Mutating an antibody Fv against a putative Fis-like DNA-binding protein

The starting design was an antibody Fv modelled against a mostly helical surface of a putative Fis-like DNA-binding protein from Gammaproteobacteria. However plausible they seem, all structures and binding effects described here were computed, not measured.

Target: MSPTLNRSQQETQLEPLGHGTLRDHVDRALANYFAHLDGHPVDNVYELVLSEIEPPLLERVLKFTNRNQTKASAILGLNRGTLRKKLKMYGLLT

Starting design: VH: QVQLVQSGAEVKKPGASVKVSCKAFGYSFLRNLYHWVRQAPGQGLEWVGWIYPIRGRTNYAQKFQGRVTMTRDTSISTAYMELSRLRSDDTAVYYCARLYIDTEDNIIWGQGTMVTVSS VL: DIQMTQSPSSVSASVGDRVTIACRASESIDDELNWYQQRPGKAPQLLIYAASNLQSGVPSRFSGSGSGTDFTLTINSLQPEDFATYYCQQLDKSPYTFGGGTKLEIK

Backbone model:
């Protein structure tokens, strides 16, 4: 049984300009990652994926808000403290 | 349930190094900054630096740059602080801490590790 | 480095009193300020985060205010367990400096 998106909510999905959605790229990257483990143990995949996705998300929203962190936190749906912690973790705070 | 447990007290001579451990209990080790803060006897709190465990990124106070090295072992959820070329004025309690509030985590301090540097 | 100047360095007060502790930053830190309580021999404990937000489980007699460079911690109706040392800390930019502390003594 698949989750069903509300028709009115489909217009808020990330739309590509070219060769696939963000979802498609993440899926392809993970398929390749799991296919090439070659016997190595698998752990921390959740944090691995977040640490690859969050930096470009944060940087783009910061660019959009002209680096206004209060506006960026509102757009991201994060409190400002959480945003600042992530920016420090990823070396994006200047 | 979530807590930070530090290694035991250390007595060192000037010129030696010390390595303090901080074990995190809870699933969020990789999603946090781990700060180190020290307090000399009878004195205030002094920030040493932080480490981000998943990539090992660090940030040190300039005062400690070149003498402090922060590392981690993600397999045992443990952060480390090593301070080299110890001097008597490095005698302090060394705390590890998470210093930010967010929806999944609280500020938590370790119990502290006394490091005594004496001849 | 952002210098955090805390005053007074000590204060003597009685149970039931109102106490105000000040913290001044050498440059704007917006609201990136935490207040901690430290009892002798114990690790610090969070009271207030982001200048004015009361940590869960902290009694409502504690409050924080300010933004930019000037901040205050207020303790209304002092209780016996409030006699401790209080620190402010800025978390705006590295190094994340602390104030010098305010020792609150009973008398």

Numbering is sequential along each chain. Binder residues carry the label VH or VL, and unlabelled residues belong to the target.

On the acidic side of the site, VH Arg31 and VH Ile54 lay against Glu47, while VH Arg55 paired with Glu52. VH Leu33 and VH Tyr52 covered Met89. On the basic side, VH Asp102 formed a salt bridge with Lys85, and a cluster of VL carboxylates engaged Arg80 and Arg84. Each variant was made from, and compared with, the best design so far, called the baseline.

1. VH I101F ranked far lower than the baseline. VH Ile101, in CDR-H3, had only grazed Thr82. Phenylalanine is larger and more rigid, but the variant could not be placed reliably on the target, and so slight an original contact did not explain the loss.

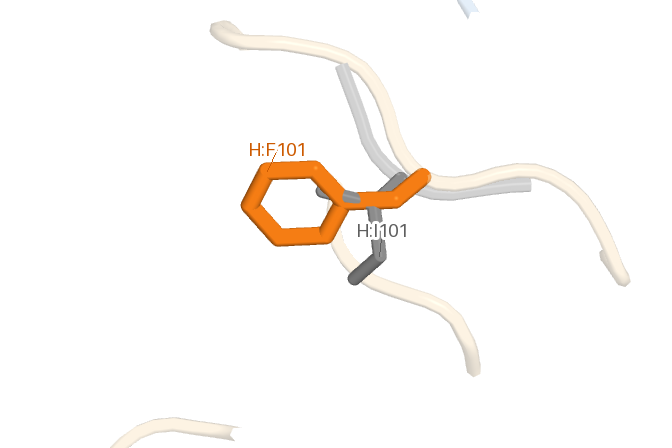
VH I101F laid onto the baseline pose, with the old side chain gray and the new one orange; target residues, blue in other close-ups, are too distant to be drawn. Here and below, any dashes link polar atoms that lie close in one sampled model; the discussion ignores those that don't recur across predictions.

2. VH I54S was predicted to bind much more weakly. The CDR-H2 isoleucine had rested against Glu47 and Ser51, and no dependable arrangement emerged for serine. On this background, the small polar side chain may have surrendered packing without gaining anything in return.

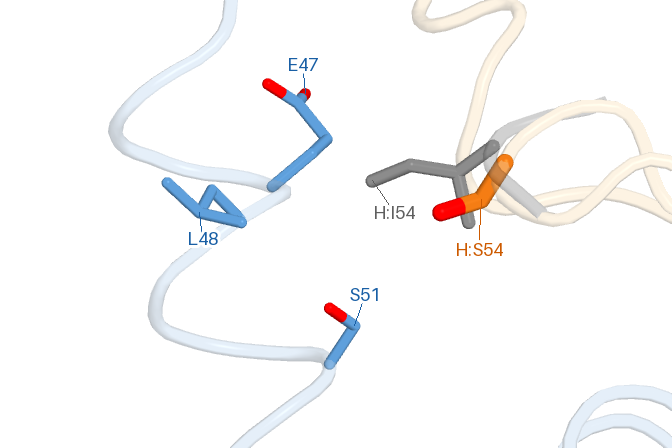
VH I54S laid onto the baseline pose, with target Glu47, Leu48 and Ser51.

3. With VH Y52N, the modelled interface deteriorated sharply. The CDR-H2 tyrosine had lain against Met89 and Tyr90, both good partners for an aromatic ring. Asparagine probably could not cover that surface, although its own contacts remained uncertain.

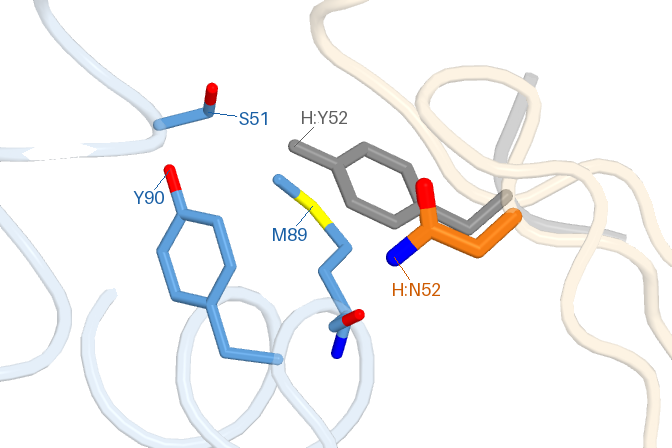
VH Y52N laid onto the baseline pose, with target Ser51, Met89 and Tyr90.

4. VH I101F/T103S was predicted to be very harmful. Both original CDR-H3 residues had merely brushed Thr82, and the variant gave no trustworthy complex. Removing a methyl group at VH position 103 thus failed to rescue the phenylalanine, for reasons the contacts did not reveal.

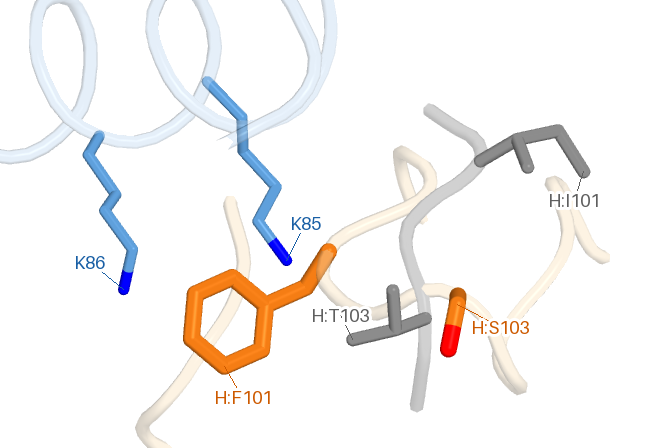
VH I101F/T103S laid onto the baseline pose, with target Lys85 and Lys86.

5. VH Y27R/VL D30S ranked far lower. VH Tyr27 in CDR-H1 had scarcely reached Glu47, whereas VL Asp30 in CDR-L1 had formed a salt bridge with Arg80. Losing that charge pair was a plausible cause, but the new geometry was unresolved and neither mutation was tested alone.

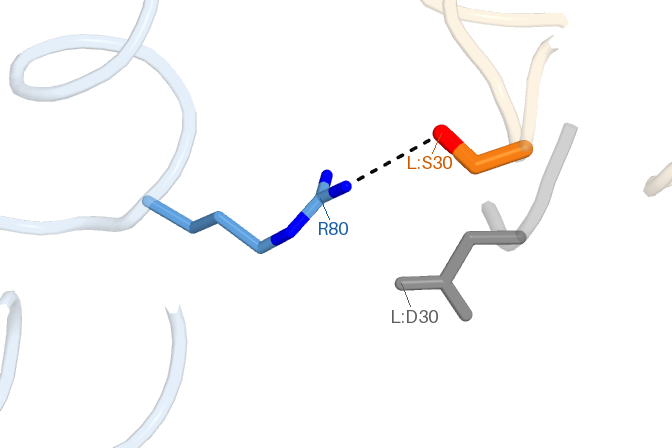
VL D30S beside target Arg80.

6. VL D30S/Y96F was predicted to diminish binding greatly. It again removed a carboxylate facing Arg80, and also took the hydroxyl from VL Tyr96, which had leaned on Lys88 from CDR-L3. No reliable model resulted. The recurrence of VL D30S cast suspicion on that mutation without isolating it.

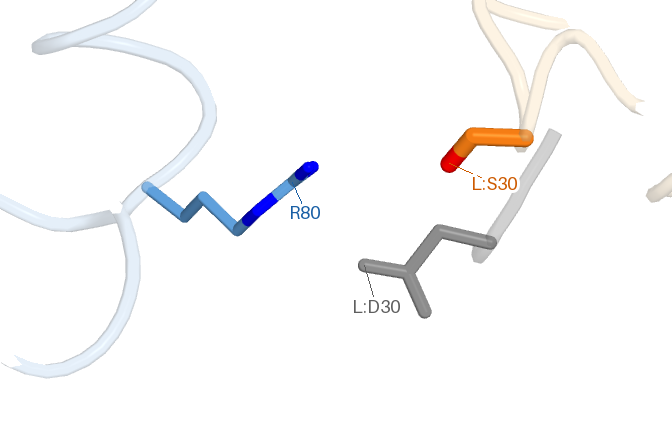
VL D30S in this variant, with target Arg80.

7. VH R31H/R55E ranked lower. VH Arg31 had touched Glu47 while sitting near the like-charged Lys86, and VH Arg55 had hydrogen-bonded to Ser51 and paired with Glu52. The variant's placement was uncertain, but a glutamate facing Glu52 may have cost more than histidine could relieve near Lys86.

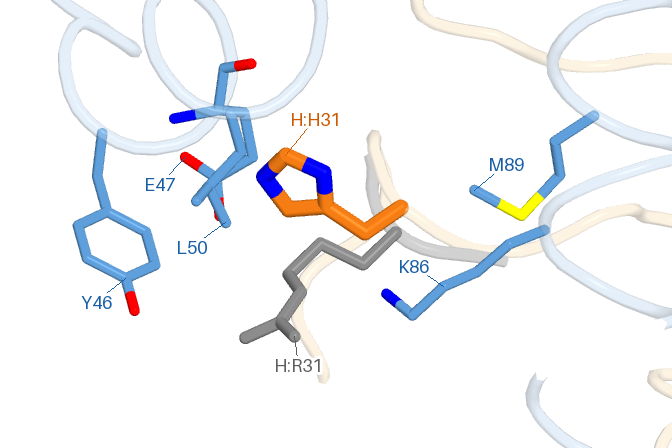
VH R31H laid onto the baseline pose, with target Tyr46, Glu47, Leu50, Lys86 and Met89.

8. VH L99D was predicted to boost binding and became the baseline. The CDR-H3 leucine had made no consistent target contact, whereas aspartate settled against Lys85 and formed a salt bridge with it. VH Arg57 also gained packing against Tyr90. The likely benefit was that an unused position now offered a negative charge to a target lysine.

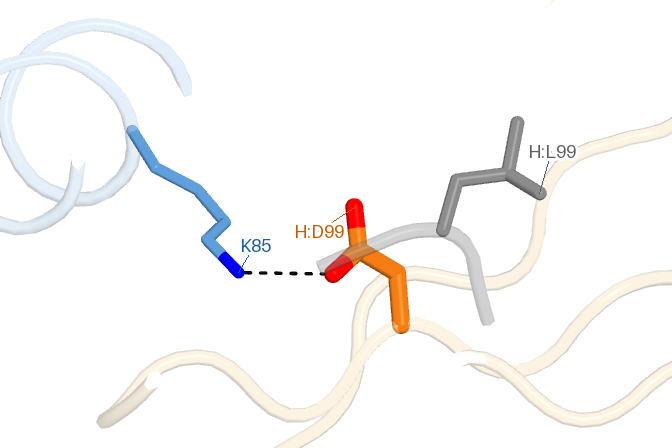
VH L99D with target Lys85, the old binder laid onto the new pose.

9. After VH Y100N/VL E32N, the modelled interface deteriorated severely. VH Tyr100 had hydrogen-bonded to Lys85 through its backbone, and in this baseline VL Glu32 formed salt bridges with Arg80, Arg84 and Lys88. Neither asparagine could be located with confidence. A backbone bond can survive substitution but a salt bridge needs charge, making the VL mutation the likelier, though unproven, cause.

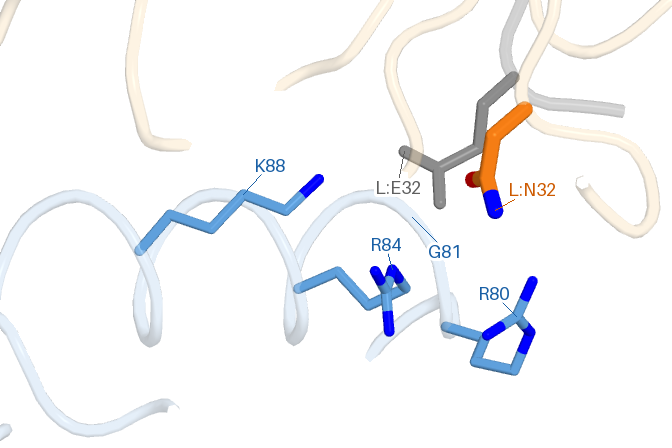
VL E32N with target Arg80, Gly81, Arg84 and Lys88.

10. VH R57F/D99K was predicted to bind far more weakly. VH Arg57 in CDR-H2 had rested on Tyr90, and VH Asp99 had paired with Lys85. Reversing the latter charge would be expected to turn attraction into repulsion, although no firm structure emerged and the phenylalanine may also have contributed.

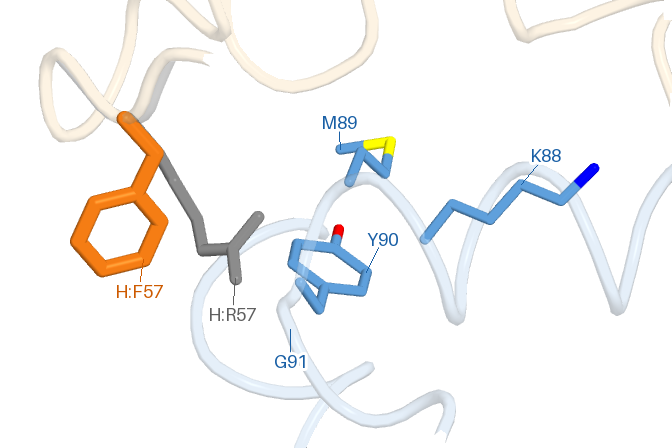
VH R57F laid onto the baseline pose, with target Lys88, Met89, Tyr90 and Gly91.

11. VH L30M/R31V ranked much lower. In CDR-H1, VH Leu30 had contacted Asn44. VH Arg31 by now lay along Glu47 and Leu50, hydrogen-bonded to Ser51 and paired with Glu54. The new contacts could not be established, but valine lacks both the reach and the charge for that role, which may explain part of the loss.

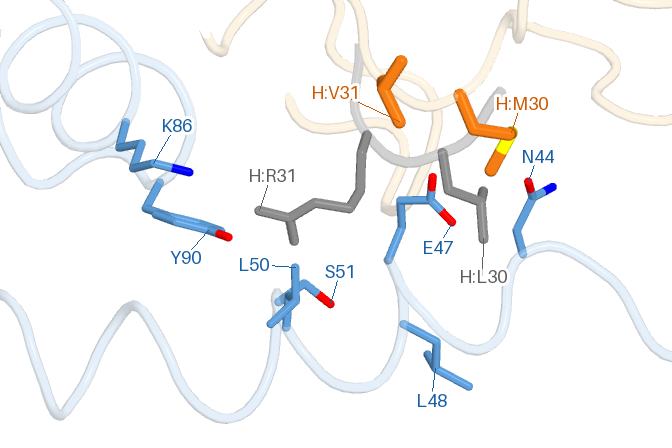
VH L30M/R31V with target residues including Asn44, Glu47, Leu50, Ser51 and Lys86.

12. With VH S28Y/I54S, the modelled interface improved, and both mutations were carried forward. VH position 28 stayed peripheral, exchanging a faint contact with Glu47 for one with Asn44. Where VH Ile54 had rested on Ser51, serine met Glu47 and hydrogen-bonded to it. Glu47 also gained a hydrogen bond from VH Tyr52 and a salt bridge from VH Arg31, which now touched Tyr46 as well. This polar network plausibly helped. Because VH I54S had fared badly in variant 2, its effect apparently depended on VH Asp99, VH Tyr28 or both.

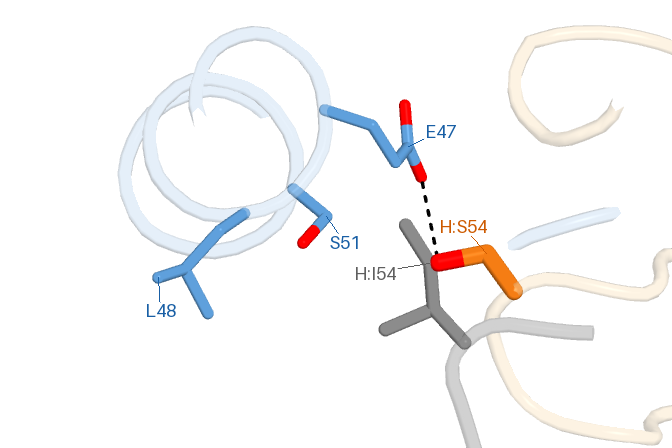
VH I54S with target Glu47, Leu48 and Ser51.

13. VH I101F/I107L was predicted to bind more tightly and became the baseline. VH Ile101 had by this stage reached Met89, but phenylalanine spread across Lys85, Lys86, Met89 and Tyr90, whose nonpolar portions suit a broad ring. VH position 107 made no lasting target contact before or after. VL Asp31 regained a salt bridge with Arg80, while VH Trp50 lost contact with Lys88, VH Arg55 with the Ser51 backbone, and VH Arg57 with Tyr90. The ring's packing was a plausible benefit, but it was not isolated, and variants 1 and 4 suggested that it needed the intervening mutations or VH Leu107.

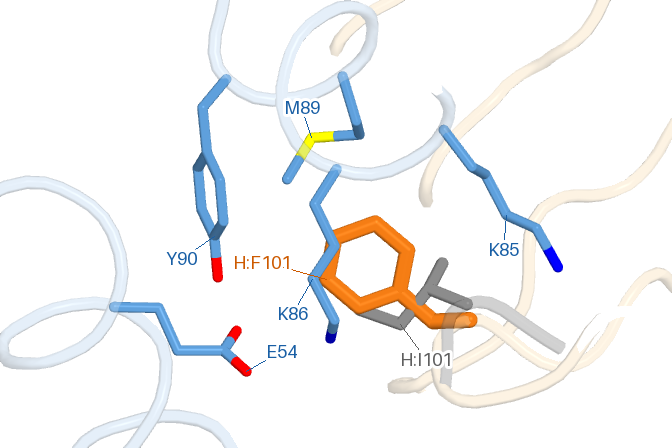
VH I101F with target Glu54, Lys85, Lys86, Met89 and Tyr90.

14. VH Y52W/D102Y was predicted to be strongly harmful. VH Tyr52 had spanned Glu47 and Met89, hydrogen-bonding to the former, and VH Asp102 had paired with Lys86 despite lying near Glu54. The variant had no well-defined binding mode. Loss of the hydroxyl, loss of the charge or the added bulk could each have been responsible.

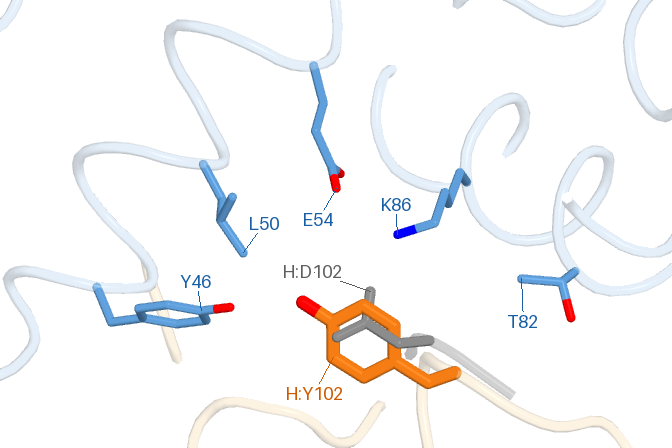
VH D102Y with target Tyr46, Leu50, Glu54, Thr82 and Lys86.

15. VH Y52K/VL D92L ranked far lower. VH Lys52 still touched Met89 and replaced the tyrosine's hydrogen bond and packing at Glu47 with a salt bridge. In CDR-L3, VL Leu92 kept the backbone hydrogen bond to Arg84 but lost the aspartate's salt bridge to it and its backbone bond to Lys88. VL Tyr96 gained contact with Lys88. The new interactions apparently could not make up for the missing ring, the missing carboxylate or both.

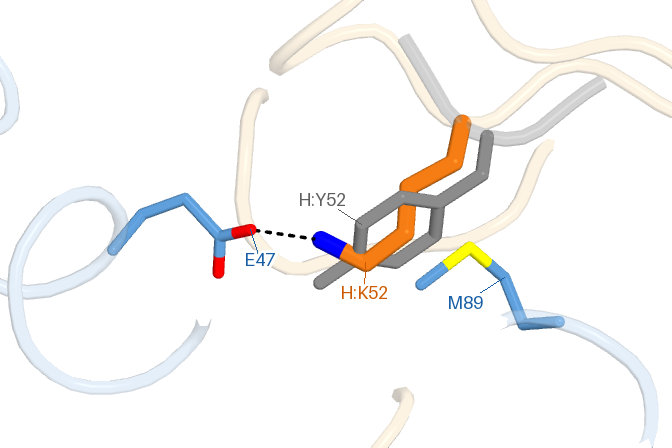
VH Y52K with target Glu47 and Met89.

16. VH Y100P was predicted to be harmless, ranking about level with the baseline, which was retained. Proline preserved the backbone hydrogen bond to Lys85, although VL Asp31 lost its salt bridge with Arg80. This suggested that the tyrosine ring mattered little here, consistent with the suspicion that fell on VL E32N in variant 9.

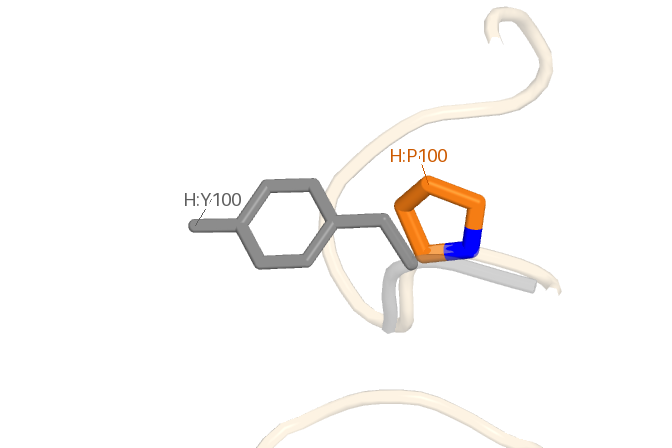
VH Y100P, with no target residue near enough to be drawn.

The best design was variant 13, carrying VH S28Y/I54S/L99D/I101F/I107L with VL unchanged. It ranked far higher than the start, and its interface was predicted with moderate confidence.

Final design: VH: QVQLVQSGAEVKKPGASVKVSCKAFGYYFLRNLYHWVRQAPGQGLEWVGWIYPSRGRTNYAQKFQGRVTMTRDTSISTAYMELSRLRSDDTAVYYCARDYFDTEDNLIWGQGTMVTVSS VL: DIQMTQSPSSVSASVGDRVTIACRASESIDDELNWYQQRPGKAPQLLIYAASNLQSGVPSRFSGSGSGTDFTLTINSLQPEDFATYYCQQLDKSPYTFGGGTKLEIK

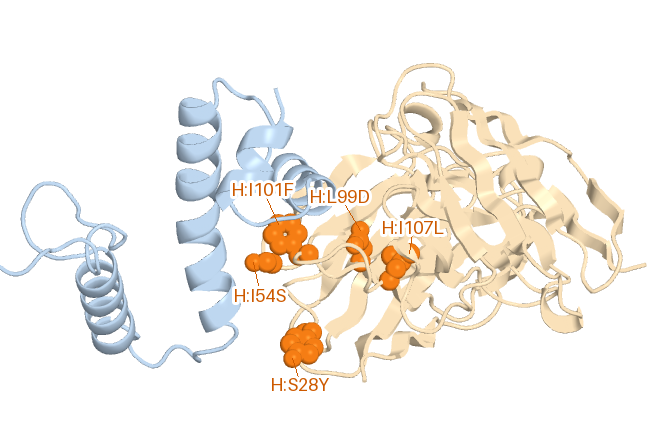
The whole final complex, with the target pale blue, the binder pale orange and side chains that differ from the start as orange spheres.

The predictions favored a binder that matched each part of this site. The basic stretch called for carboxylates: VL Asp30, VL Asp31, VL Glu32 and VL Asp92 around Arg80 and Arg84, VH Asp99 at Lys85, and VH Asp102 at Lys86. The acidic side suited long positive side chains, with VH Arg31 reaching Glu47 and Glu54 and VH Arg55 reaching Glu52, together with hydroxyl groups at VH positions 52 and 54 for Glu47. The surface around Met89 suited the aromatic rings of VH Tyr52 and VH Phe101, while VH position 100 seemed to serve mainly through its backbone.

The predictions disfavored replacing VH Tyr52, and likewise removing or reversing the complementary charges, although those charges were only ever taken away alongside another mutation. They also disfavored placing VH Ser54 or VH Phe101 alone in the starting design, and favored each only in company with VH Asp99 and the other retained mutations.